Client: The target is the SarA/SarZ/Rot-like helix-turn-helix transcriptional regulator from Mammaliicoccus sciuri: MKVEEFIEYELHRKIFLTPIKDNYQLTRDELLLLGIFQKFDYINEVYLTDFIYLANKYQLHYTKPLKSLASKNFFKKKRLIEDERTVILYDINYRKINDIFNHINSEIFN

The starting binder is this nanobody: QVQLVESGGGLVQAGGSLRLSCAASGSISLDYTVGWYRQAPGKQRELVAAIDIFDDAVYADSVKGRFTLSRDNAKNTVYLQMNSLKPEDTAVYYCNVHDRPDYWGQGTQVTVSS

The predicted pose of the binder on its target:
Amino acid sequence: MKVEEFIEYELHRKIFLTPIKDNYQLTRDELLLLGIFQKFDYINEVYLTDFIYLANKYQLHYTKPLKSLASKNFFKKKRLIEDERTVILYDINYRKINDIFNHINSEIFN
Amino acid sequence: QVQLVESGGGLVQAGGSLRLSCAASGSISLDYTVGWYRQAPGKQRELVAAIDIFDDAVYADSVKGRFTLSRDNAKNTVYLQMNSLKPEDTAVYYCNVHDRPDYWGQGTQVTVSS
């Protein structure tokens, strides 16, 4: 990717993010984390440390948007019985994520 | 370059209070689960309390209602408020960050005299 192509993408990004926030109440950071969930190939239980590792690989902000997505019922959390430090994200609502992405593709990106 | 530093330990009379601090330096983020463990002489290290990225905390049954975990993200610090201390609480208290790999502090001594 040349820098001019990146700049053109960034200039158009604001045009897309406004209707995404207006129609789905999702910030840019929340939308990116939904994309991270999809990278787990529809696994229903994801270790929080694995999620954070992948989010950090892409240098994403995750603390506030992850807490916000939990409050919006995109996933649940539990602790391992044998090690209560270990947090697992489970009941990940991949159907809701996919429906949102499909609507964004059809209604915003064409 | 990544350091966890415990502080706030010491000698206290039974029924007293102490507040332990765990400060992270370097690139350690306290976004992960942060825990306090303790080890008394001749005993295995045990989990006392832990707090996760969602600010949900768990406590060992022996400390519920007496100990409170809190987080100050602005100071990158986690606190353990210990009230109504008992001689049984005497131990070295360790801060732990549950990451890849786990990070451990060097420990701070808490001694509760009868």

Where do they meet?

Consultant: Numbering each chain sequentially, the site spans the target's helical residues around Asp50 and Lys67, strands bearing Lys77 and Arg79, and loops bearing Tyr62 and Arg85. All structures and outcomes here are computed, not measured.

Client: What does the binder change Ala50Pro do?

Consultant: Predicted affinity is about level, so the starting design remains the running best. In CDR2, alanine only grazes target Arg79 and Arg85. Proline rests against target Glu84 and Arg85, without evident benefit.

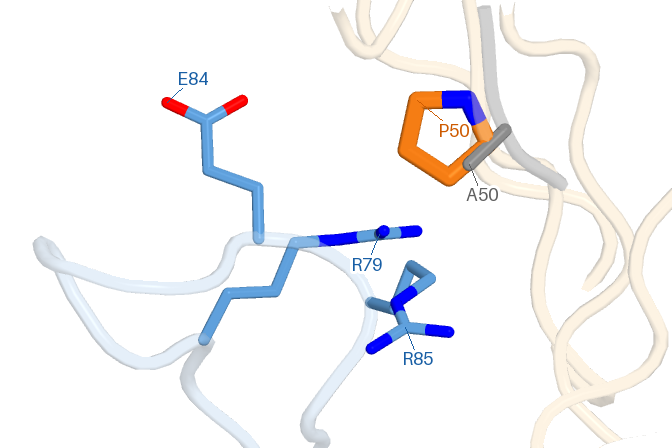
Ala50Pro beside target Arg79, Glu84 and Arg85, with the old side chain gray, the new orange and the target's residues blue. Dashes in these pictures mark polar contacts in a single prediction; a bond that most other predictions lack is treated as absent in the text.

Client: And Val58Lys with His98Asp?

Consultant: Predicted affinity decreases. Val58 lies against target Arg79, which may repel lysine, while CDR3's His98 hydrogen-bonds to target Thr86. The candidate cannot be placed reliably, so its new contacts are unknown.

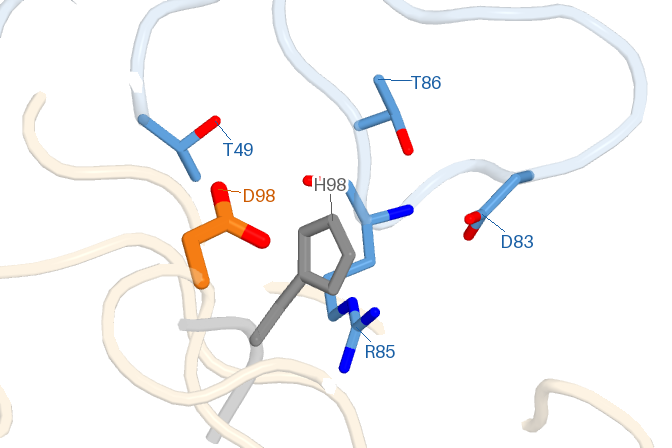
His98Asp near target Arg85 and Thr86.

Client: How about Ala50Glu, Phe54Tyr and Asp55Glu?

Consultant: A large predicted loss, with no dependable structure. In CDR2, Phe54 nestles among target Leu66, Phe75 and Leu89, greasy surroundings that may disfavor a hydroxyl. Asp55's salt bridge to target Lys67 is also at stake.

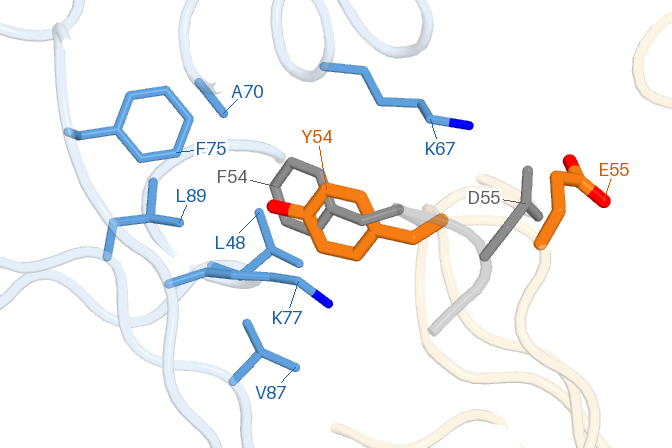
Phe54Tyr and Asp55Glu near target Lys67, Phe75 and Leu89.

Client: Phe54Tyr with Asp56Arg?

Consultant: That is expected to hurt. Placement is uncertain, but CDR2's Asp56 pairs with target Lys77, and arginine would presumably turn attraction into repulsion.

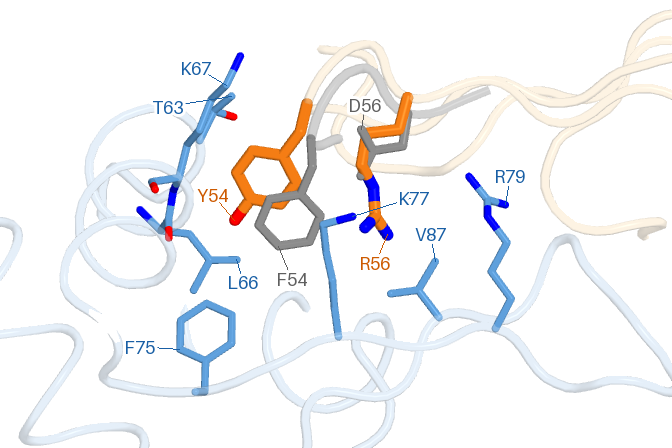
Phe54Tyr and Asp56Arg laid onto the earlier design's pose, near target Leu66, Lys77 and Arg79.

Client: Asp56Glu, Val58Arg and Arg100Gln?

Consultant: It scores below the running best, without a trustworthy pose. Glutamine cannot keep the salt bridge from CDR3's Arg100 to target Asp50, and Arg58 would put positive charge by target Arg79. Either could contribute.

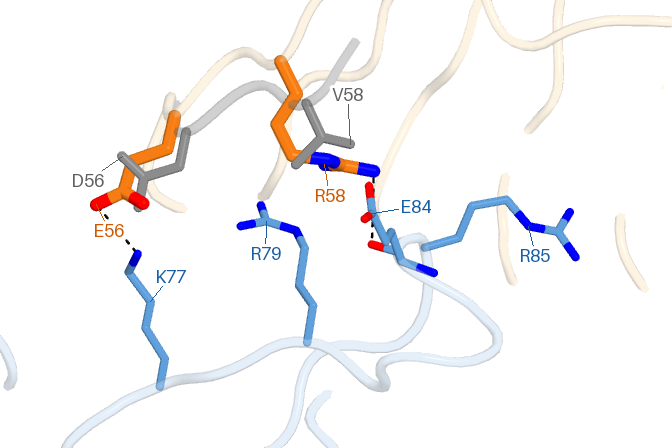
Val58Arg and Asp56Glu near target Lys77 and Arg79.

Client: What about Asp31Leu, Thr33Arg and Asp56Glu?

Consultant: Predicted affinity decreases sharply, and the geometry is unresolved. In CDR1, Asp31 hydrogen-bonds to target Tyr62 and Thr63, which leucine's side chain cannot do. Arginine may also crowd target Arg85, whose backbone Thr33 bonds to.

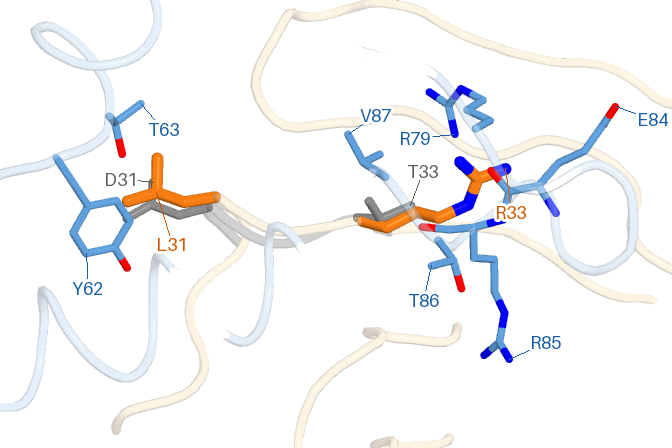
Thr33Arg and Asp31Leu laid onto the earlier design's pose, near target Tyr62, Thr63 and Arg85.

Client: Tyr32Arg, His98Leu and Arg100Pro?

Consultant: A predicted loss, with no reliable placement. CDR1's Tyr32 contacts target Ile52 and Asn56, but its replacement cannot be judged separately, since the other changes remove the side chains bonding to target Thr86 and Asp50.

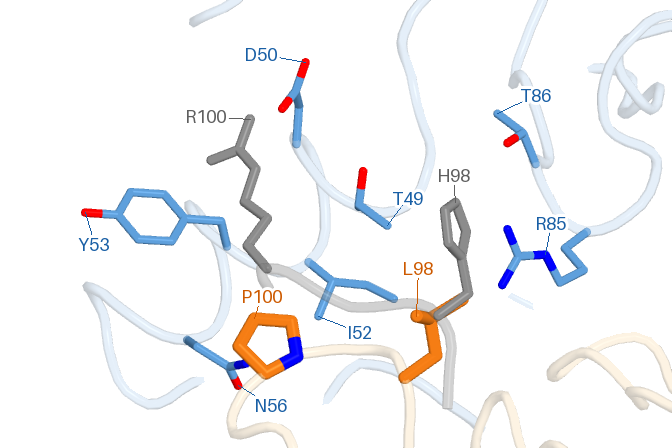
His98Leu and Arg100Pro near target Asp50, Arg85 and Thr86.

Client: Asp31Ala with His98Leu?

Consultant: The pair is expected to hurt. New contacts are uncertain, but both side chains become nonpolar, probably sacrificing hydrogen bonds around target Thr63 and Thr86.

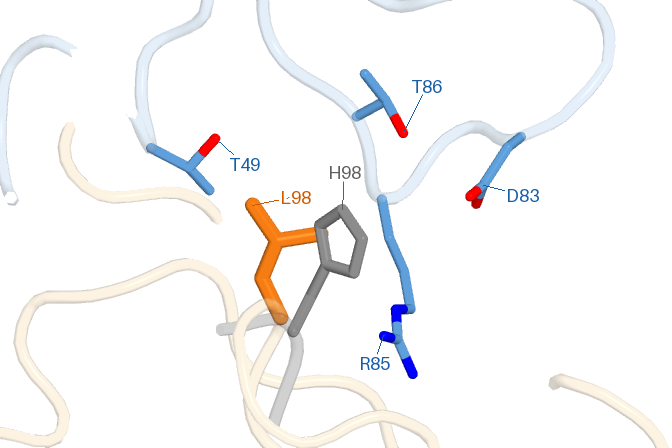
His98Leu near target Thr49, Arg85 and Thr86.

Client: Val58Trp alone?

Consultant: Predicted affinity increases, making this the running best. Valine contacts target Arg79, whereas tryptophan covers target Glu84 too. A broad ring plausibly suits these long side chains, outweighing Thr33's lost hydrogen bond to the target's Arg85 backbone.

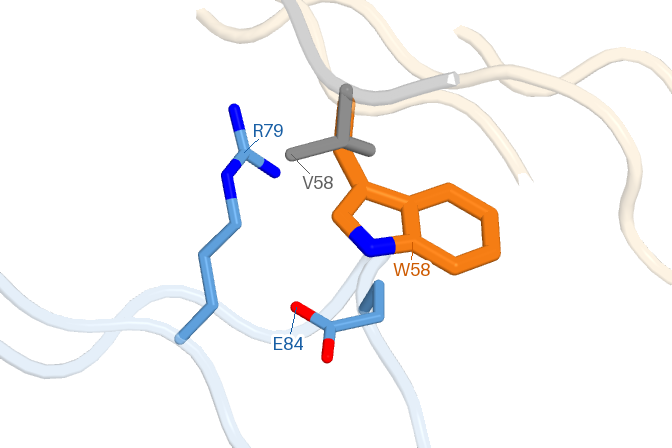
Val58Trp beside target Arg79 and Glu84.

Client: And Asp52Leu?

Consultant: It scores far below the running best and cannot be positioned with confidence. CDR2's Asp52 forms a salt bridge with target Arg79. Leucine is similar in size but uncharged, suggesting that the charge matters.

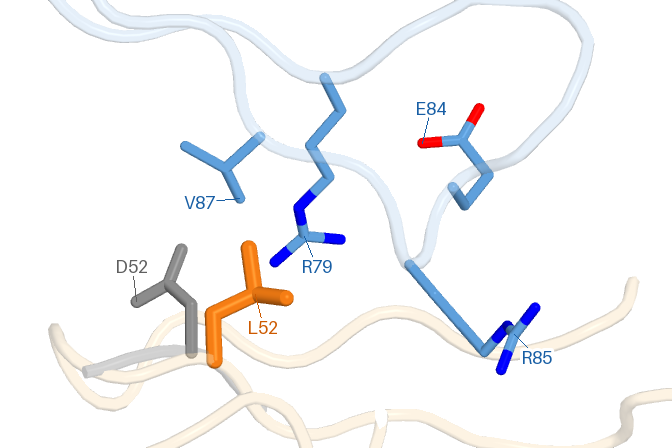
Asp52Leu near target Arg79 and Val87.

Client: Asp99Asn with Arg100Lys?

Consultant: A predicted gain, and both are carried forward. CDR3 position 99 only brushes target Thr49 either way. Lysine keeps the bridge to target Asp50 but gives up contact with target Tyr53, while binder Asp31 gains a backbone hydrogen bond to target Tyr62. Shedding negative charge near target Asp50 may also help.

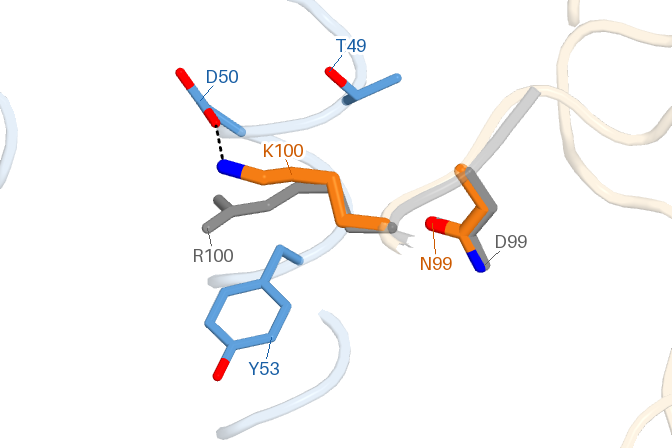
Arg100Lys and Asp99Asn near target Thr49, Asp50 and Tyr53.

Client: Tyr32Gln with His98Gly?

Consultant: That is expected to hurt badly. Glutamine makes no lasting contact where tyrosine met target Ile52 and Asn56. Glycine bonds to target Arg85 through the backbone but loses histidine's packing and its bond to target Thr86. Binder Asn96's hydrogen bond to target Arg85 also disappears.

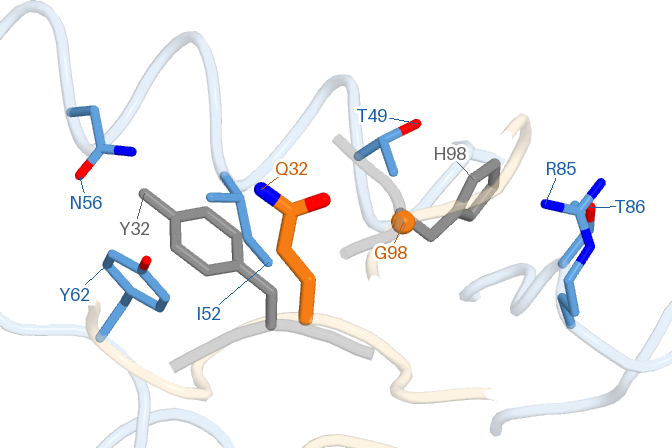
His98Gly and Tyr32Gln near target Ile52, Asn56, Arg85 and Thr86.

Client: Asp52Glu, Phe54Tyr and Ala57Gly?

Consultant: Predicted affinity decreases steeply, with no firm pose. Asp52 now bridges target Lys77 and Arg79, and longer glutamate may fit poorly. Tyrosine is again suspect, and glycine could loosen CDR2 where Ala57 skims target Arg79.

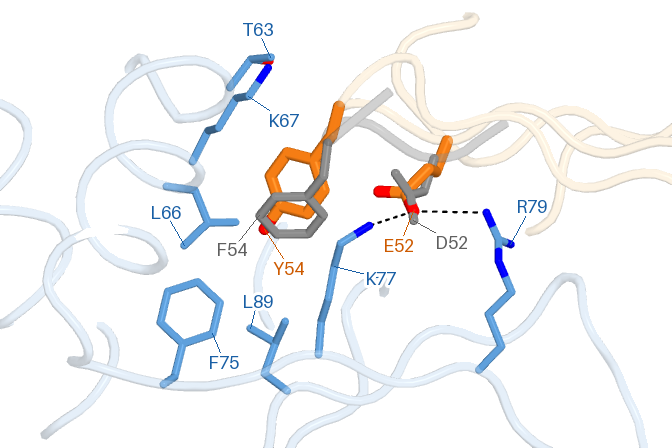
Phe54Tyr and Asp52Glu near target Leu66, Lys77 and Arg79.

Client: Ile53Val, His98Asp and Asp102Tyr?

Consultant: A large predicted loss, and the arrangement is uncertain. Valine shortens CDR2's reach toward target Leu48 and Tyr62. The other changes remove His98's ring and CDR3's Asp102 salt bridge, both of which engage target Arg85.

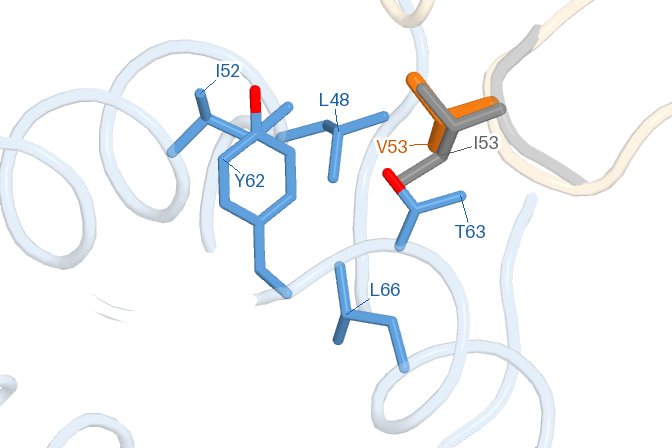
Ile53Val near target Leu48 and Tyr62.

Client: Thr33Ser, Asp52Ser and Ile53Val?

Consultant: It scores far below the running best, without a credible pose. Each side chain shrinks, including Thr33 beside target Arg85. Losing Asp52's salt bridges is a plausible cause, though not an isolated one.

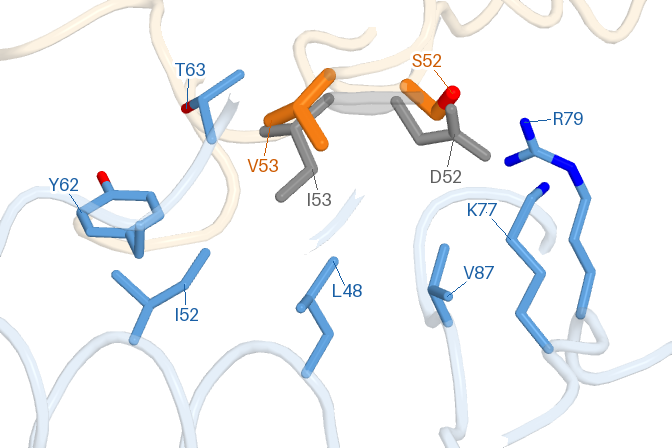
Ile53Val and Asp52Ser laid onto the earlier design's pose, near target Leu48, Lys77 and Arg79.

Client: What does Lys100Arg do by itself?

Consultant: Predicted affinity decreases. Arginine keeps the bridge to target Asp50 and regains target Tyr53, so local contacts don't explain it. Elsewhere, binder Asp31 loses its packing and backbone bond with target Tyr62.

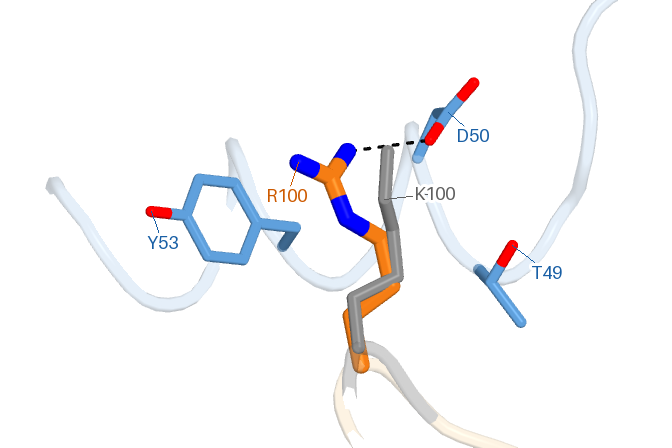
Lys100Arg beside target Thr49, Asp50 and Tyr53.

Client: And Lys100Arg together with Tyr32Arg?

Consultant: A predicted gain, giving a new running best. Arg32 keeps tyrosine's contact with target Ile52 but hydrogen-bonds to target Tyr62 instead of Asn56. Arg100 lies along target Thr49, Asp50 and Tyr53. Since Lys100Arg alone scores lower, Tyr32Arg appears responsible in this setting, perhaps by securing CDR1.

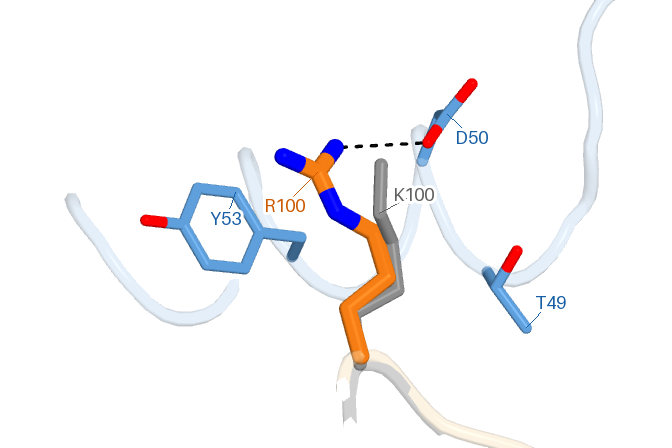
Lys100Arg near target Thr49, Asp50 and Tyr53.

Client: Asp31Glu, Thr33Ser and Phe54Trp?

Consultant: They are expected to help and are all kept. Glu31 preserves the bonds to target Tyr62 and Thr63, while Ser33 only grazes target Arg85. Tryptophan trades target Phe75 and Leu89 for Leu48 and Thr63, hydrogen-bonding to the latter's backbone. That may offset the lost Asp55 salt bridge and His98 hydrogen bond, but no single change can take the credit.

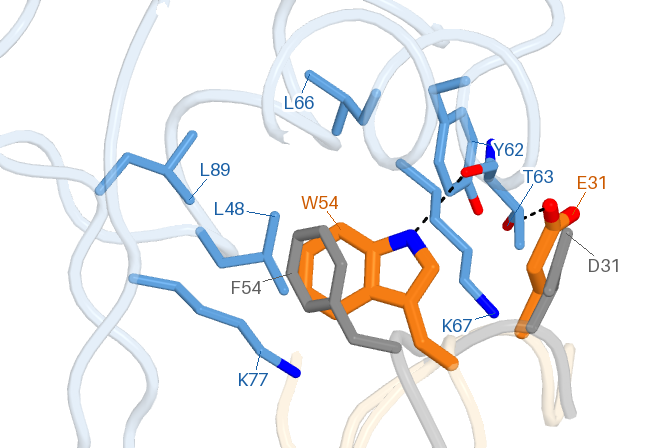
Phe54Trp and Asp31Glu near target Leu48, Tyr62, Thr63 and Leu66.

Client: Which design is best overall?

Consultant: That last candidate, with Asp31Glu, Tyr32Arg, Thr33Ser, Phe54Trp, Val58Trp and Asp99Asn. Its predicted affinity is far above the start's, and its interface is modelled with confidence: QVQLVESGGGLVQAGGSLRLSCAASGSISLERSVGWYRQAPGKQRELVAAIDIWDDAWYADSVKGRFTLSRDNAKNTVYLQMNSLKPEDTAVYYCNVHNRPDYWGQGTQVTVSS

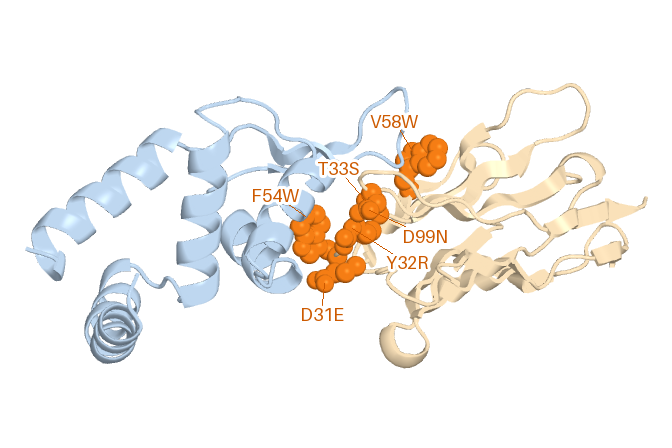
The final complex, target pale blue and binder pale orange, with side chains that differ from the start as orange spheres.

Client: So what does this target want from a binder?

Consultant: The predictions favor aspartates at binder positions 52 and 56, facing target Lys77 and Arg79, and a positive side chain at 100 for target Asp50. They favor tryptophan at 58 over target Arg79 and Glu84, with Ile53 and phenylalanine or tryptophan at 54 against the hydrophobic patch around target Leu48 and Leu66. The best design also meets target Tyr62 with an acid at 31 and arginine at 32, and surrounds target Arg85 with Asn96, His98 and Asp102.

The clearest thing to avoid is removing Asp52's charge. Tyrosine at 54, valine at 53, positive charge at 56 or 58, nonpolar residues at 31 and replacements for His98 also accompany predicted losses, but only alongside other changes, so those cautions are less certain.